# Designing a nanobody against the FtsQ POTRA domain

The target is the POTRA domain of cell division protein FtsQ from Nitrosospira multiformis.

Target sequence: LPLKEVHIRSNSGSGELRHVTREQVSDVVHREVGGNFLTIDLEAARHTFEKLAWVRVASVRRIWPNGLDVVVEEH

Starting nanobody, numbered sequentially along the chain: QVQLQESGGGLVQPGGSLRLSCSASGSDFSRYSMGWYRQALGKQRELVANIDTGGRTNYIDSVKGRFTISRDNAKNMVYLQMNSLKPEDTAVYFCNAVTRLPGNVPVYFHYWGQGTQVTVSS

Folding the sequences together gives this model.
Amino acid sequence: LPLKEVHIRSNSGSGELRHVTREQVSDVVHREVGGNFLTIDLEAARHTFEKLAWVRVASVRRIWPNGLDVVVEEH
Amino acid sequence: QVQLQESGGGLVQPGGSLRLSCSASGSDFSRYSMGWYRQALGKQRELVANIDTGGRTNYIDSVKGRFTISRDNAKNMVYLQMNSLKPEDTAVYFCNAVTRLPGNVPVYFHYWGQGTQVTVSS
Repeated sequence: LPLKEVHIRSNSGSGELRHVTREQVSDVVHREVGGNFLTIDLEAARHTFEKLAWVRVASVRRIWPNGLDVVVEEH
Repeated sequence: QVQLQESGGGLVQPGGSLRLSCSASGSDFSRYSMGWYRQALGKQRELVANIDTGGRTNYIDSVKGRFTISRDNAKNMVYLQMNSLKPEDTAVYFCNAVTRLPGNVPVYFHYWGQGTQVTVSS
């Protein structure tokens, strides 16, 4: 099953990301997160998002049948 | 990015009407798919209605024929006209905006308002 979509939100109330850009997040998705929905390594994906300078914590979970939900907390 | 602010909530009797408004500020409102969600006490947030960038609308079955979503791209506004309100419609209503960056795996970004309380009680 190919990964079909990624949904990004901030854990802030509004969903706003003040420092992390949409392009930075999209780049992580396309370079570092991919492959088969069932086999994707969620911990590796979480770690990759946390490498972004302004990301304090990330959480990654599957949304059935073929997506990821990513919540980002900025410093 | 977009910031959203809801208004128009309140207390209304069964059978009554309310009109919710959502004001959007920030860039490029016309590129966002907009929606209304609601969250009743003790329940998960659920979609109520959405309107895409082309103006196509979708509703959950329980509100069809009673609620109407509309958007005004010139004013950066989204509306939810709620008629024939029932006690089951009681919830906090949230405005939502979604935009997508294209690619092999599209990435969707979600933005939310603060919510406005709607209470339907006799």

All structures and binding outcomes here are predictions from modeled complexes, not measurements.

## P to T at position 106

Binder P106, in the CDR3 loop, makes a backbone hydrogen bond with target V6. The model suggests that mutating it to T raises affinity, and this design becomes the parent sequence.

T106 bonds to the backbones of both K4 and V6, while binder V105 gains packing against target K4, V6 and V29. Proline lacks a backbone NH, so replacing it probably extends the pairing between the two chains.

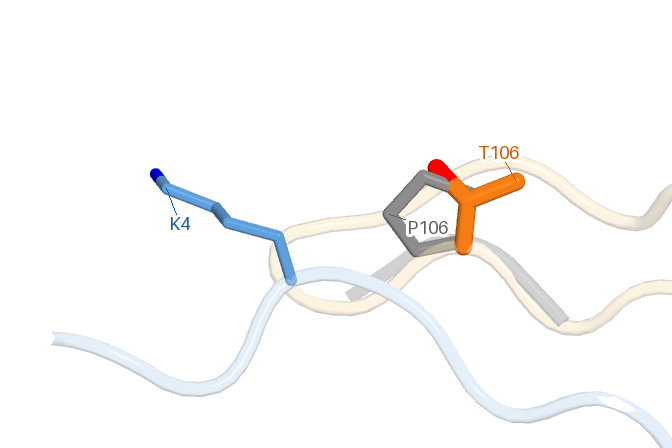
P to T at position 106 beside target K4, with the old side chain gray, the new one orange and target residues blue. The close-ups each come from a single predicted structure, whose polar contacts are dashed; only those that persist from model to model count as bonds in the text.

## F to Y at position 109

Binder F109, also in CDR3, rests against target I8, R22 and V25. The predicted effect of Y here is detrimental, and the parent sequence stands.

Y109 touches L17 in place of V25, and binder L101 loses target R22. The added hydroxyl may suit this largely nonpolar site poorly.

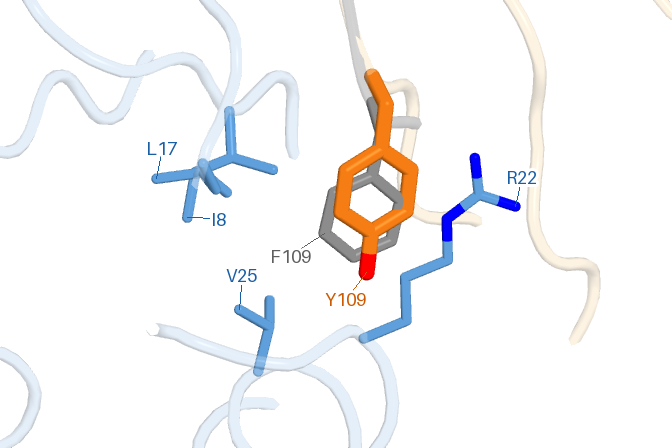
F to Y at position 109, with target I8, L17, R22 and V25.

## V to I at position 105

Binder V105 contacts target L3, K4, E5, V6 and V29, and its backbone hydrogen-bonds to H30. The I form is predicted to grip about as tightly and is not adopted.

I105 retains these contacts and also packs against H30, apparently to little advantage.

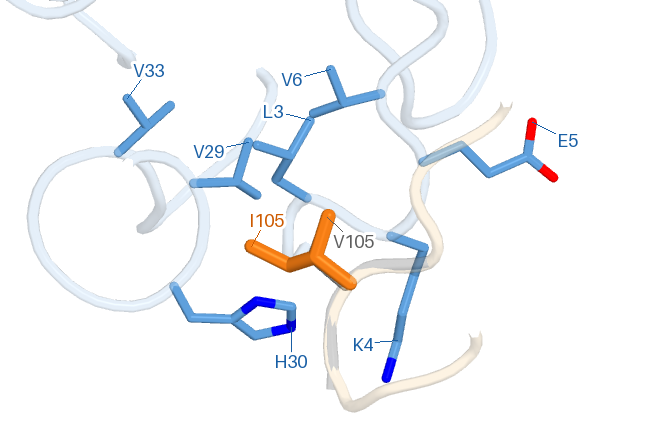
V to I at position 105, with target L3 to V6, V29 and H30.

## V to G at position 107

Binder V107 lies against V29 of the target helix. Computationally, the G design binds far less well than the parent sequence and is discarded.

No reliable pose emerges. Glycine removes a hydrophobic contact and makes the backbone more flexible, either of which could unsettle the loop.

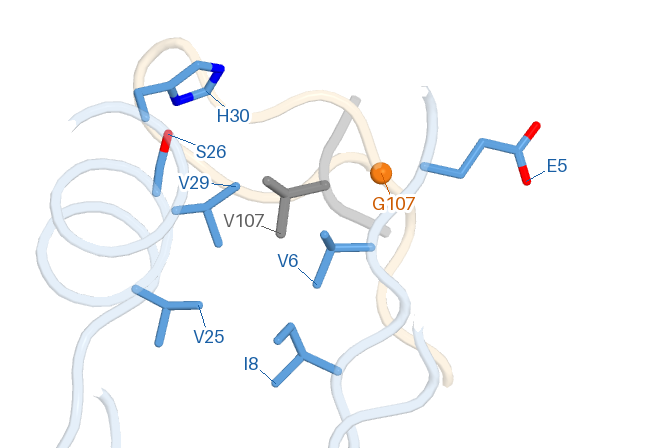
V to G at position 107, laid onto the parent's pose, near target I8, V25 and V29.

## V to A at position 105

Binder V105 spans target L3 to V6 and V29. The model suggests that shortening it to A leaves affinity about where it was, so V stays.

A105 packs only against L3 and K4 but preserves the backbone bond to H30. The lost side-chain contacts seem to contribute little.

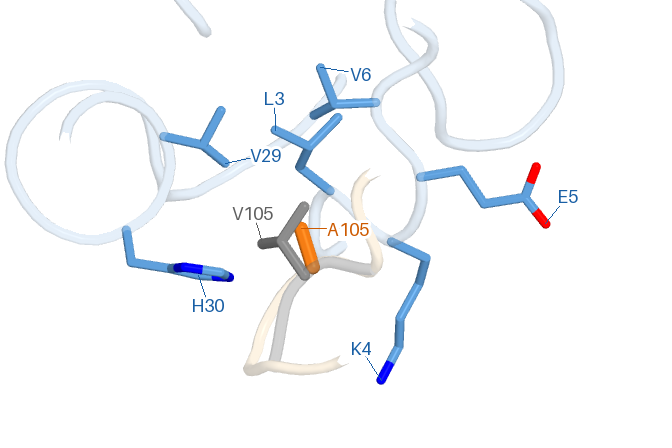
V to A at position 105, with target L3 to V6, V29 and H30.

## N to R at position 104

Binder N104 only grazes target L3, K4 and H30. Mutation to R is predicted to be beneficial, giving a new parent sequence.

R104 packs against H30 and hydrogen-bonds to its backbone. Arginine's reach probably helps, since it can donate to a carbonyl near the end of the target helix. In the binder framework, Q114 gains contact with target S14 as W112 loses its bond there.

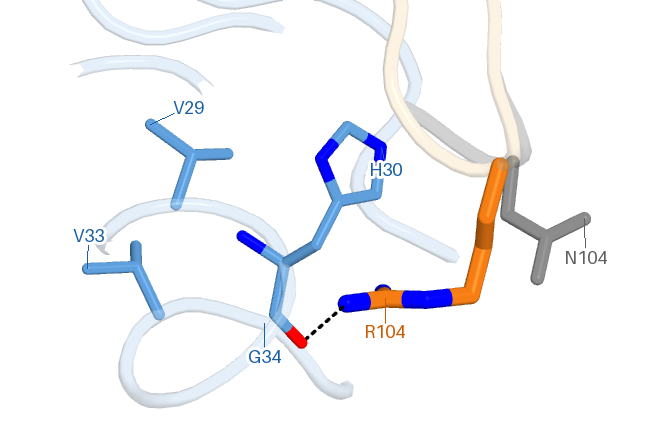
N to R at position 104, with target V29, H30, V33 and G34.

## F to Y at position 109, alongside R104

In the updated parent, binder F109 still meets target I8, R22 and V25. The Y form is expected to grip far less tightly and is rejected.

Y109 keeps all three contacts and bonds to the R22 backbone. However, binder Q1 and Y32 lose hydrogen bonds to target V20 and R22, respectively. Accommodating the hydroxyl may disturb its surroundings.

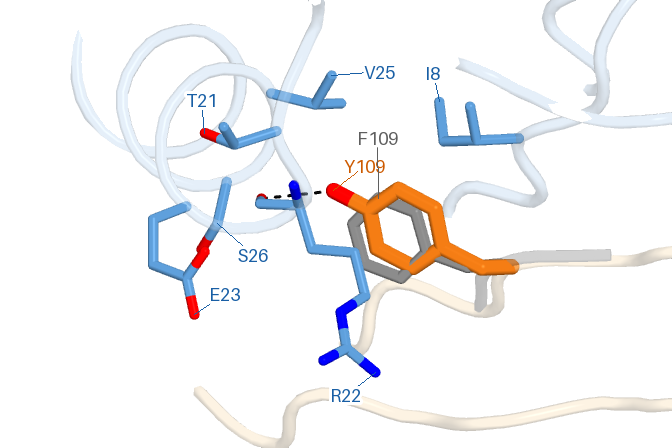
F to Y at position 109, with target I8, R22, V25 and S26.

## T to K at position 106

Binder T106 pairs through its backbone with target K4 and V6. Computationally, the K design binds comparably to the parent sequence, which is retained.

Both bonds persist, suggesting that the backbone matters more here than the side chain.

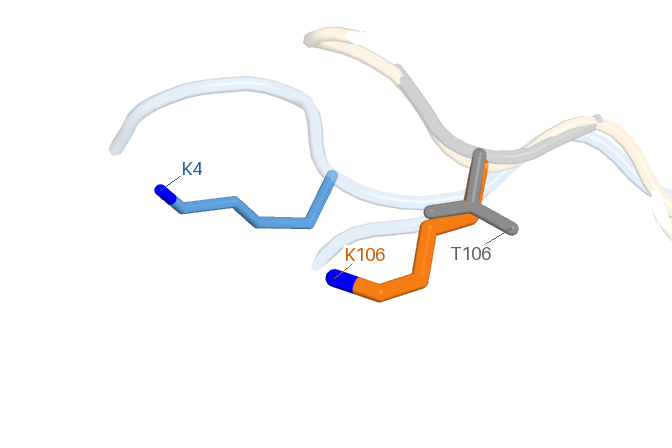
T to K at position 106, beside target K4.

## V to F at position 105

Binder V105 sits between the target's L3 to V6 segment and V29. The model suggests that F lowers affinity, so the mutation is dropped.

F105 gains packing against H30 but loses E5, and binder Q114 loses target S14. Since A, V and I are all tolerated, the ring may simply be too bulky.

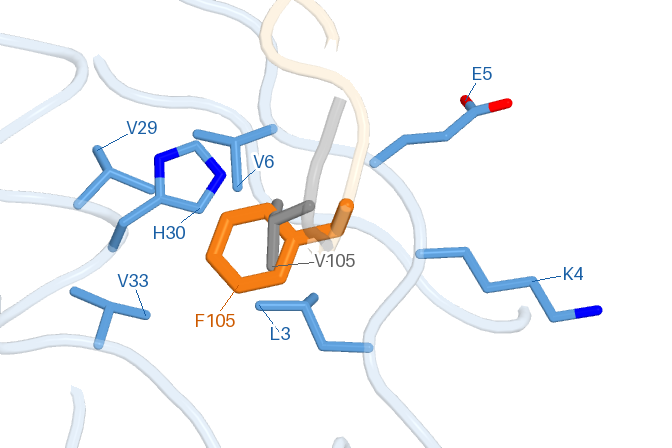
V to F at position 105, with target L3 to V6, V29 and H30.

## T to I at position 106

Binder T106 engages target K4 and V6 through backbone bonds. Mutation to I is predicted to be inconsequential, and T remains.

I106 makes the same bonds. Polar, charged and hydrophobic side chains all appear compatible with this pairing.

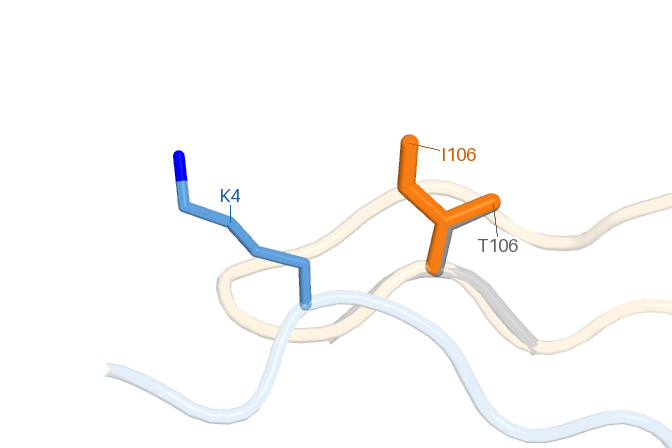
T to I at position 106, beside target K4.

## F to W at position 109

Binder F109 bridges I8 of the target strand and R22 and V25 of the helix. The W form has a far weaker predicted grip and is set aside.

W109 additionally touches L17, V20 and T21, yet the bonds from binder Q1 to target V20 and binder Y32 to target R22 disappear. The larger ring probably crowds the site.

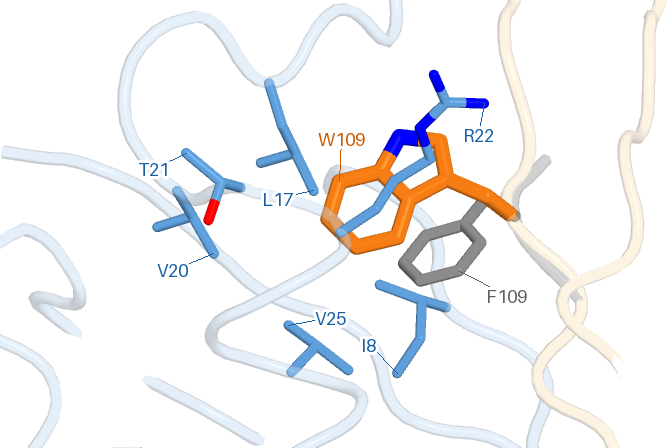
F to W at position 109, with target I8, L17, V20, T21, R22 and V25.

## T to I at position 99

Binder T99, in CDR3, makes only glancing contact with target R22. Computationally, the I design binds more favorably, and it becomes the parent sequence.

I99 packs against R22, with no other contact changes. Although arginine has a charged tip, its hydrocarbon stem offers a plausible partner for a larger nonpolar side chain.

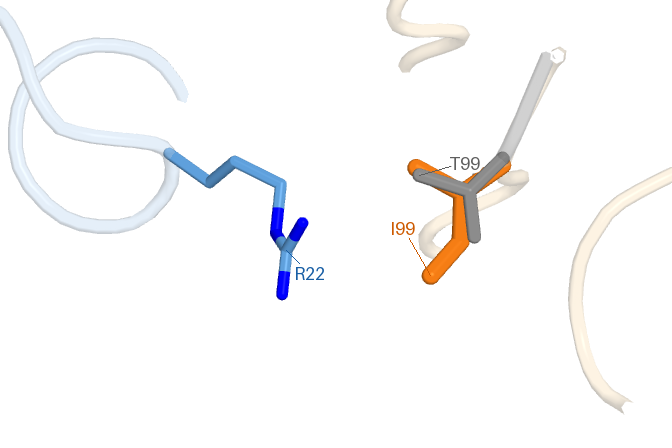
T to I at position 99, beside target R22.

## Y to K at position 108

Binder Y108 lies over target E5 and H7, with backbone bonds to V6 and I8. The model suggests that K reduces affinity, so Y is kept.

K108 preserves the backbone bonds and H7 contact and forms a salt bridge with E5, but binder D28 loses its salt bridge with target R22. The new charge pair may not compensate for that loss and the missing aromatic surface.

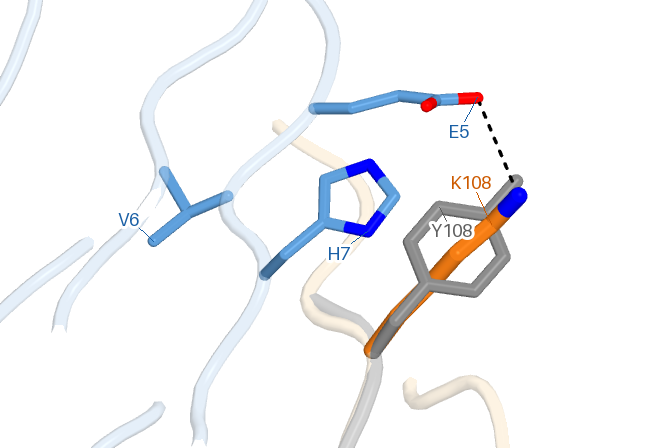
Y to K at position 108, with target E5, V6 and H7.

## G to V at position 103

Binder G103, in CDR3, merely brushes target H30. The predicted effect of V is strongly detrimental, and the parent sequence stands.

V103 makes no consistent target contact, while binder L101 and V105 lose target R22 and V6, respectively. The loop may need a backbone shape that glycine adopts more readily than branched valine.

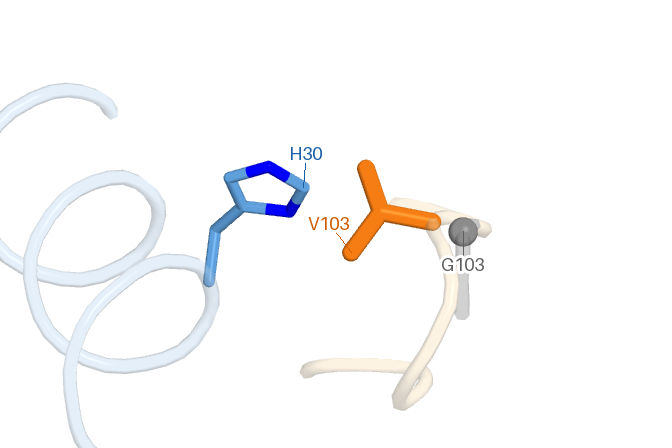
G to V at position 103, near target H30.

## F to Y at position 109, alongside I99 and R104

Binder F109 contacts target I8, V25 and R22, the last now shared with binder I99. The Y form is predicted to grip less tightly and is not carried forward.

Y109 keeps its packing and bonds to the backbones of R22 and S26. These contacts do not explain the decline, though burying a hydroxyl may cost more than its bonds repay.

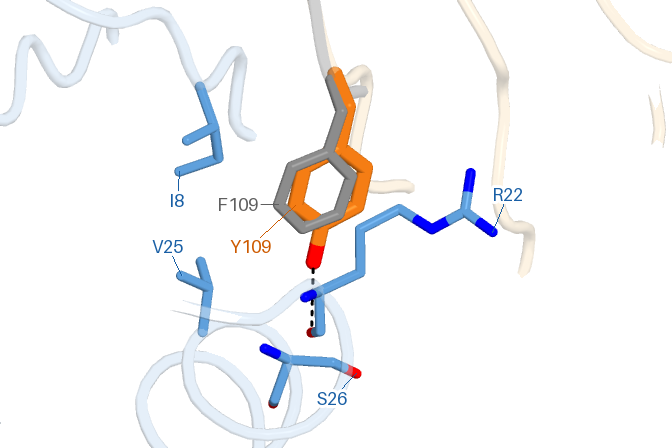
F to Y at position 109, with target I8, R22, V25 and S26.

## T to P at position 106

Binder T106 holds backbone bonds to target K4 and V6. Computationally, restoring P compares unfavorably with the parent sequence, so T stays.

The K4 bond vanishes, along with binder V105's packing against target K4 and V6 and the salt bridge from binder D28 to target R22. This supports the inference that position 106 needs a backbone NH.

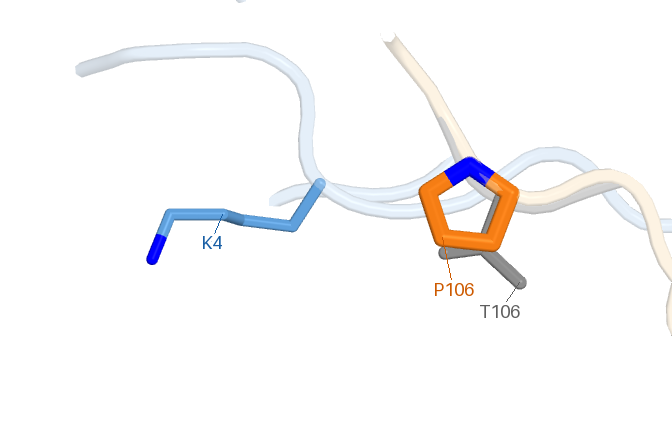
T to P at position 106, beside target K4.

## V to I at position 105, alongside I99 and R104

Binder V105 now packs against target K4, E5, V6 and V29. The model suggests that I leaves affinity essentially unchanged, and V is retained.

I105 exchanges K4 for L3 and keeps the backbone bond to H30, while binder R104 loses a bond to target V33. The site again appears tolerant of modest size changes.

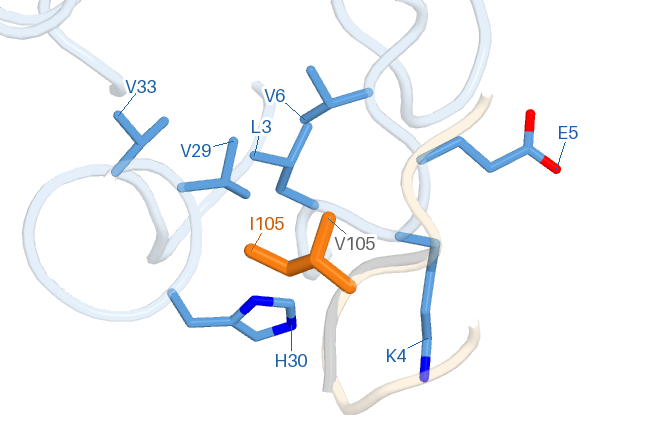
V to I at position 105, with target L3 to V6, V29, H30 and V33.

## F to S at position 109

Binder F109 fills the space among target I8, R22 and V25. Mutation to S is predicted to be severely detrimental and is rejected.

S109 scarcely reaches I8 and R22, probably leaving a hydrophobic gap. Together with Y and W, this suggests a site closely matched to phenylalanine in size and polarity.

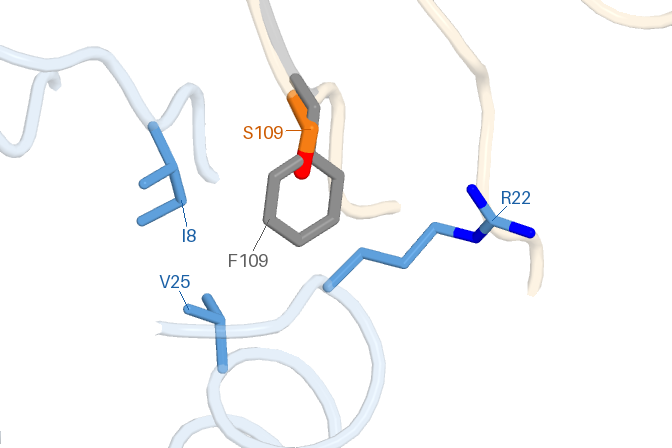
F to S at position 109, with target I8, R22 and V25.

## I to L at position 99

Binder I99 rests against target R22. The L form is expected to grip about as tightly, so I remains.

L99 also packs against R22, although binder L101 loses that contact and binder R104 loses its bond to target V33. Nonpolar bulk seems more important than exact branching.

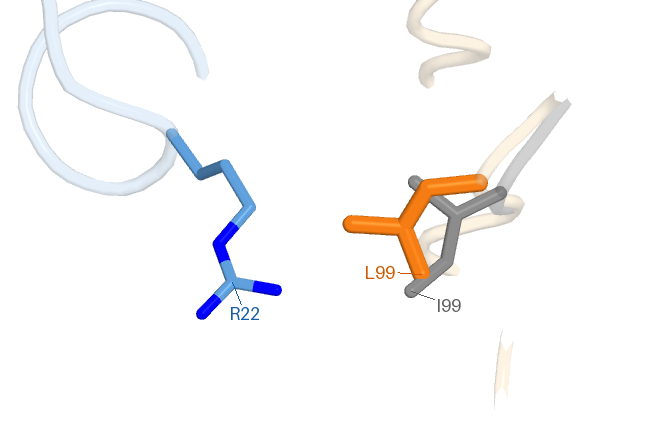
I to L at position 99, beside target R22.

## The resulting design and the target's preferences

The best design carries T to I at position 99, N to R at position 104 and P to T at position 106. It is predicted to bind far better than the starting nanobody, with moderate confidence in the modeled interface.

Final sequence: QVQLQESGGGLVQPGGSLRLSCSASGSDFSRYSMGWYRQALGKQRELVANIDTGGRTNYIDSVKGRFTISRDNAKNMVYLQMNSLKPEDTAVYFCNAVIRLPGRVTVYFHYWGQGTQVTVSS

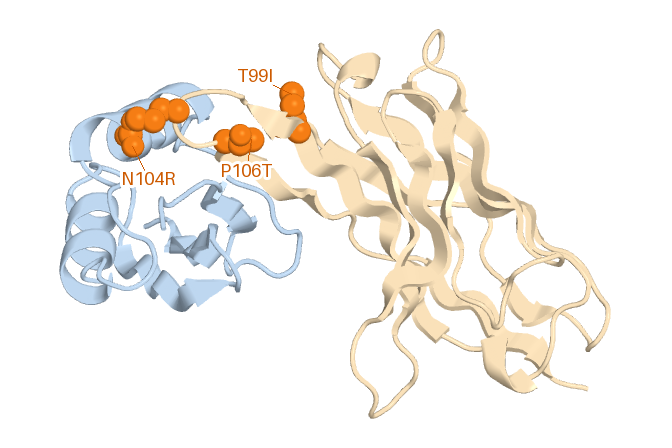
The final complex, with the target pale blue, the binder pale orange and the mutated side chains as orange spheres.

The predictions favor a CDR3 that pairs with the backbone of target K4, V6 and I8 through binder positions 106, 108 and 110. Position 106 accepts T, K or I, but proline is best avoided. At 108, Y is preferred to K, even with target E5 nearby.

Against the target helix, the model favors F at binder position 109, V at 107, I or L at 99 beside target R22, and R at 104 reaching target H30. Position 105 accepts small or medium aliphatic residues, and 103 favors G over V. Predicted affinity suffers from glycine at 107, a phenyl ring at 105, and a larger, smaller or more polar residue at 109, even when the replacement adds contacts.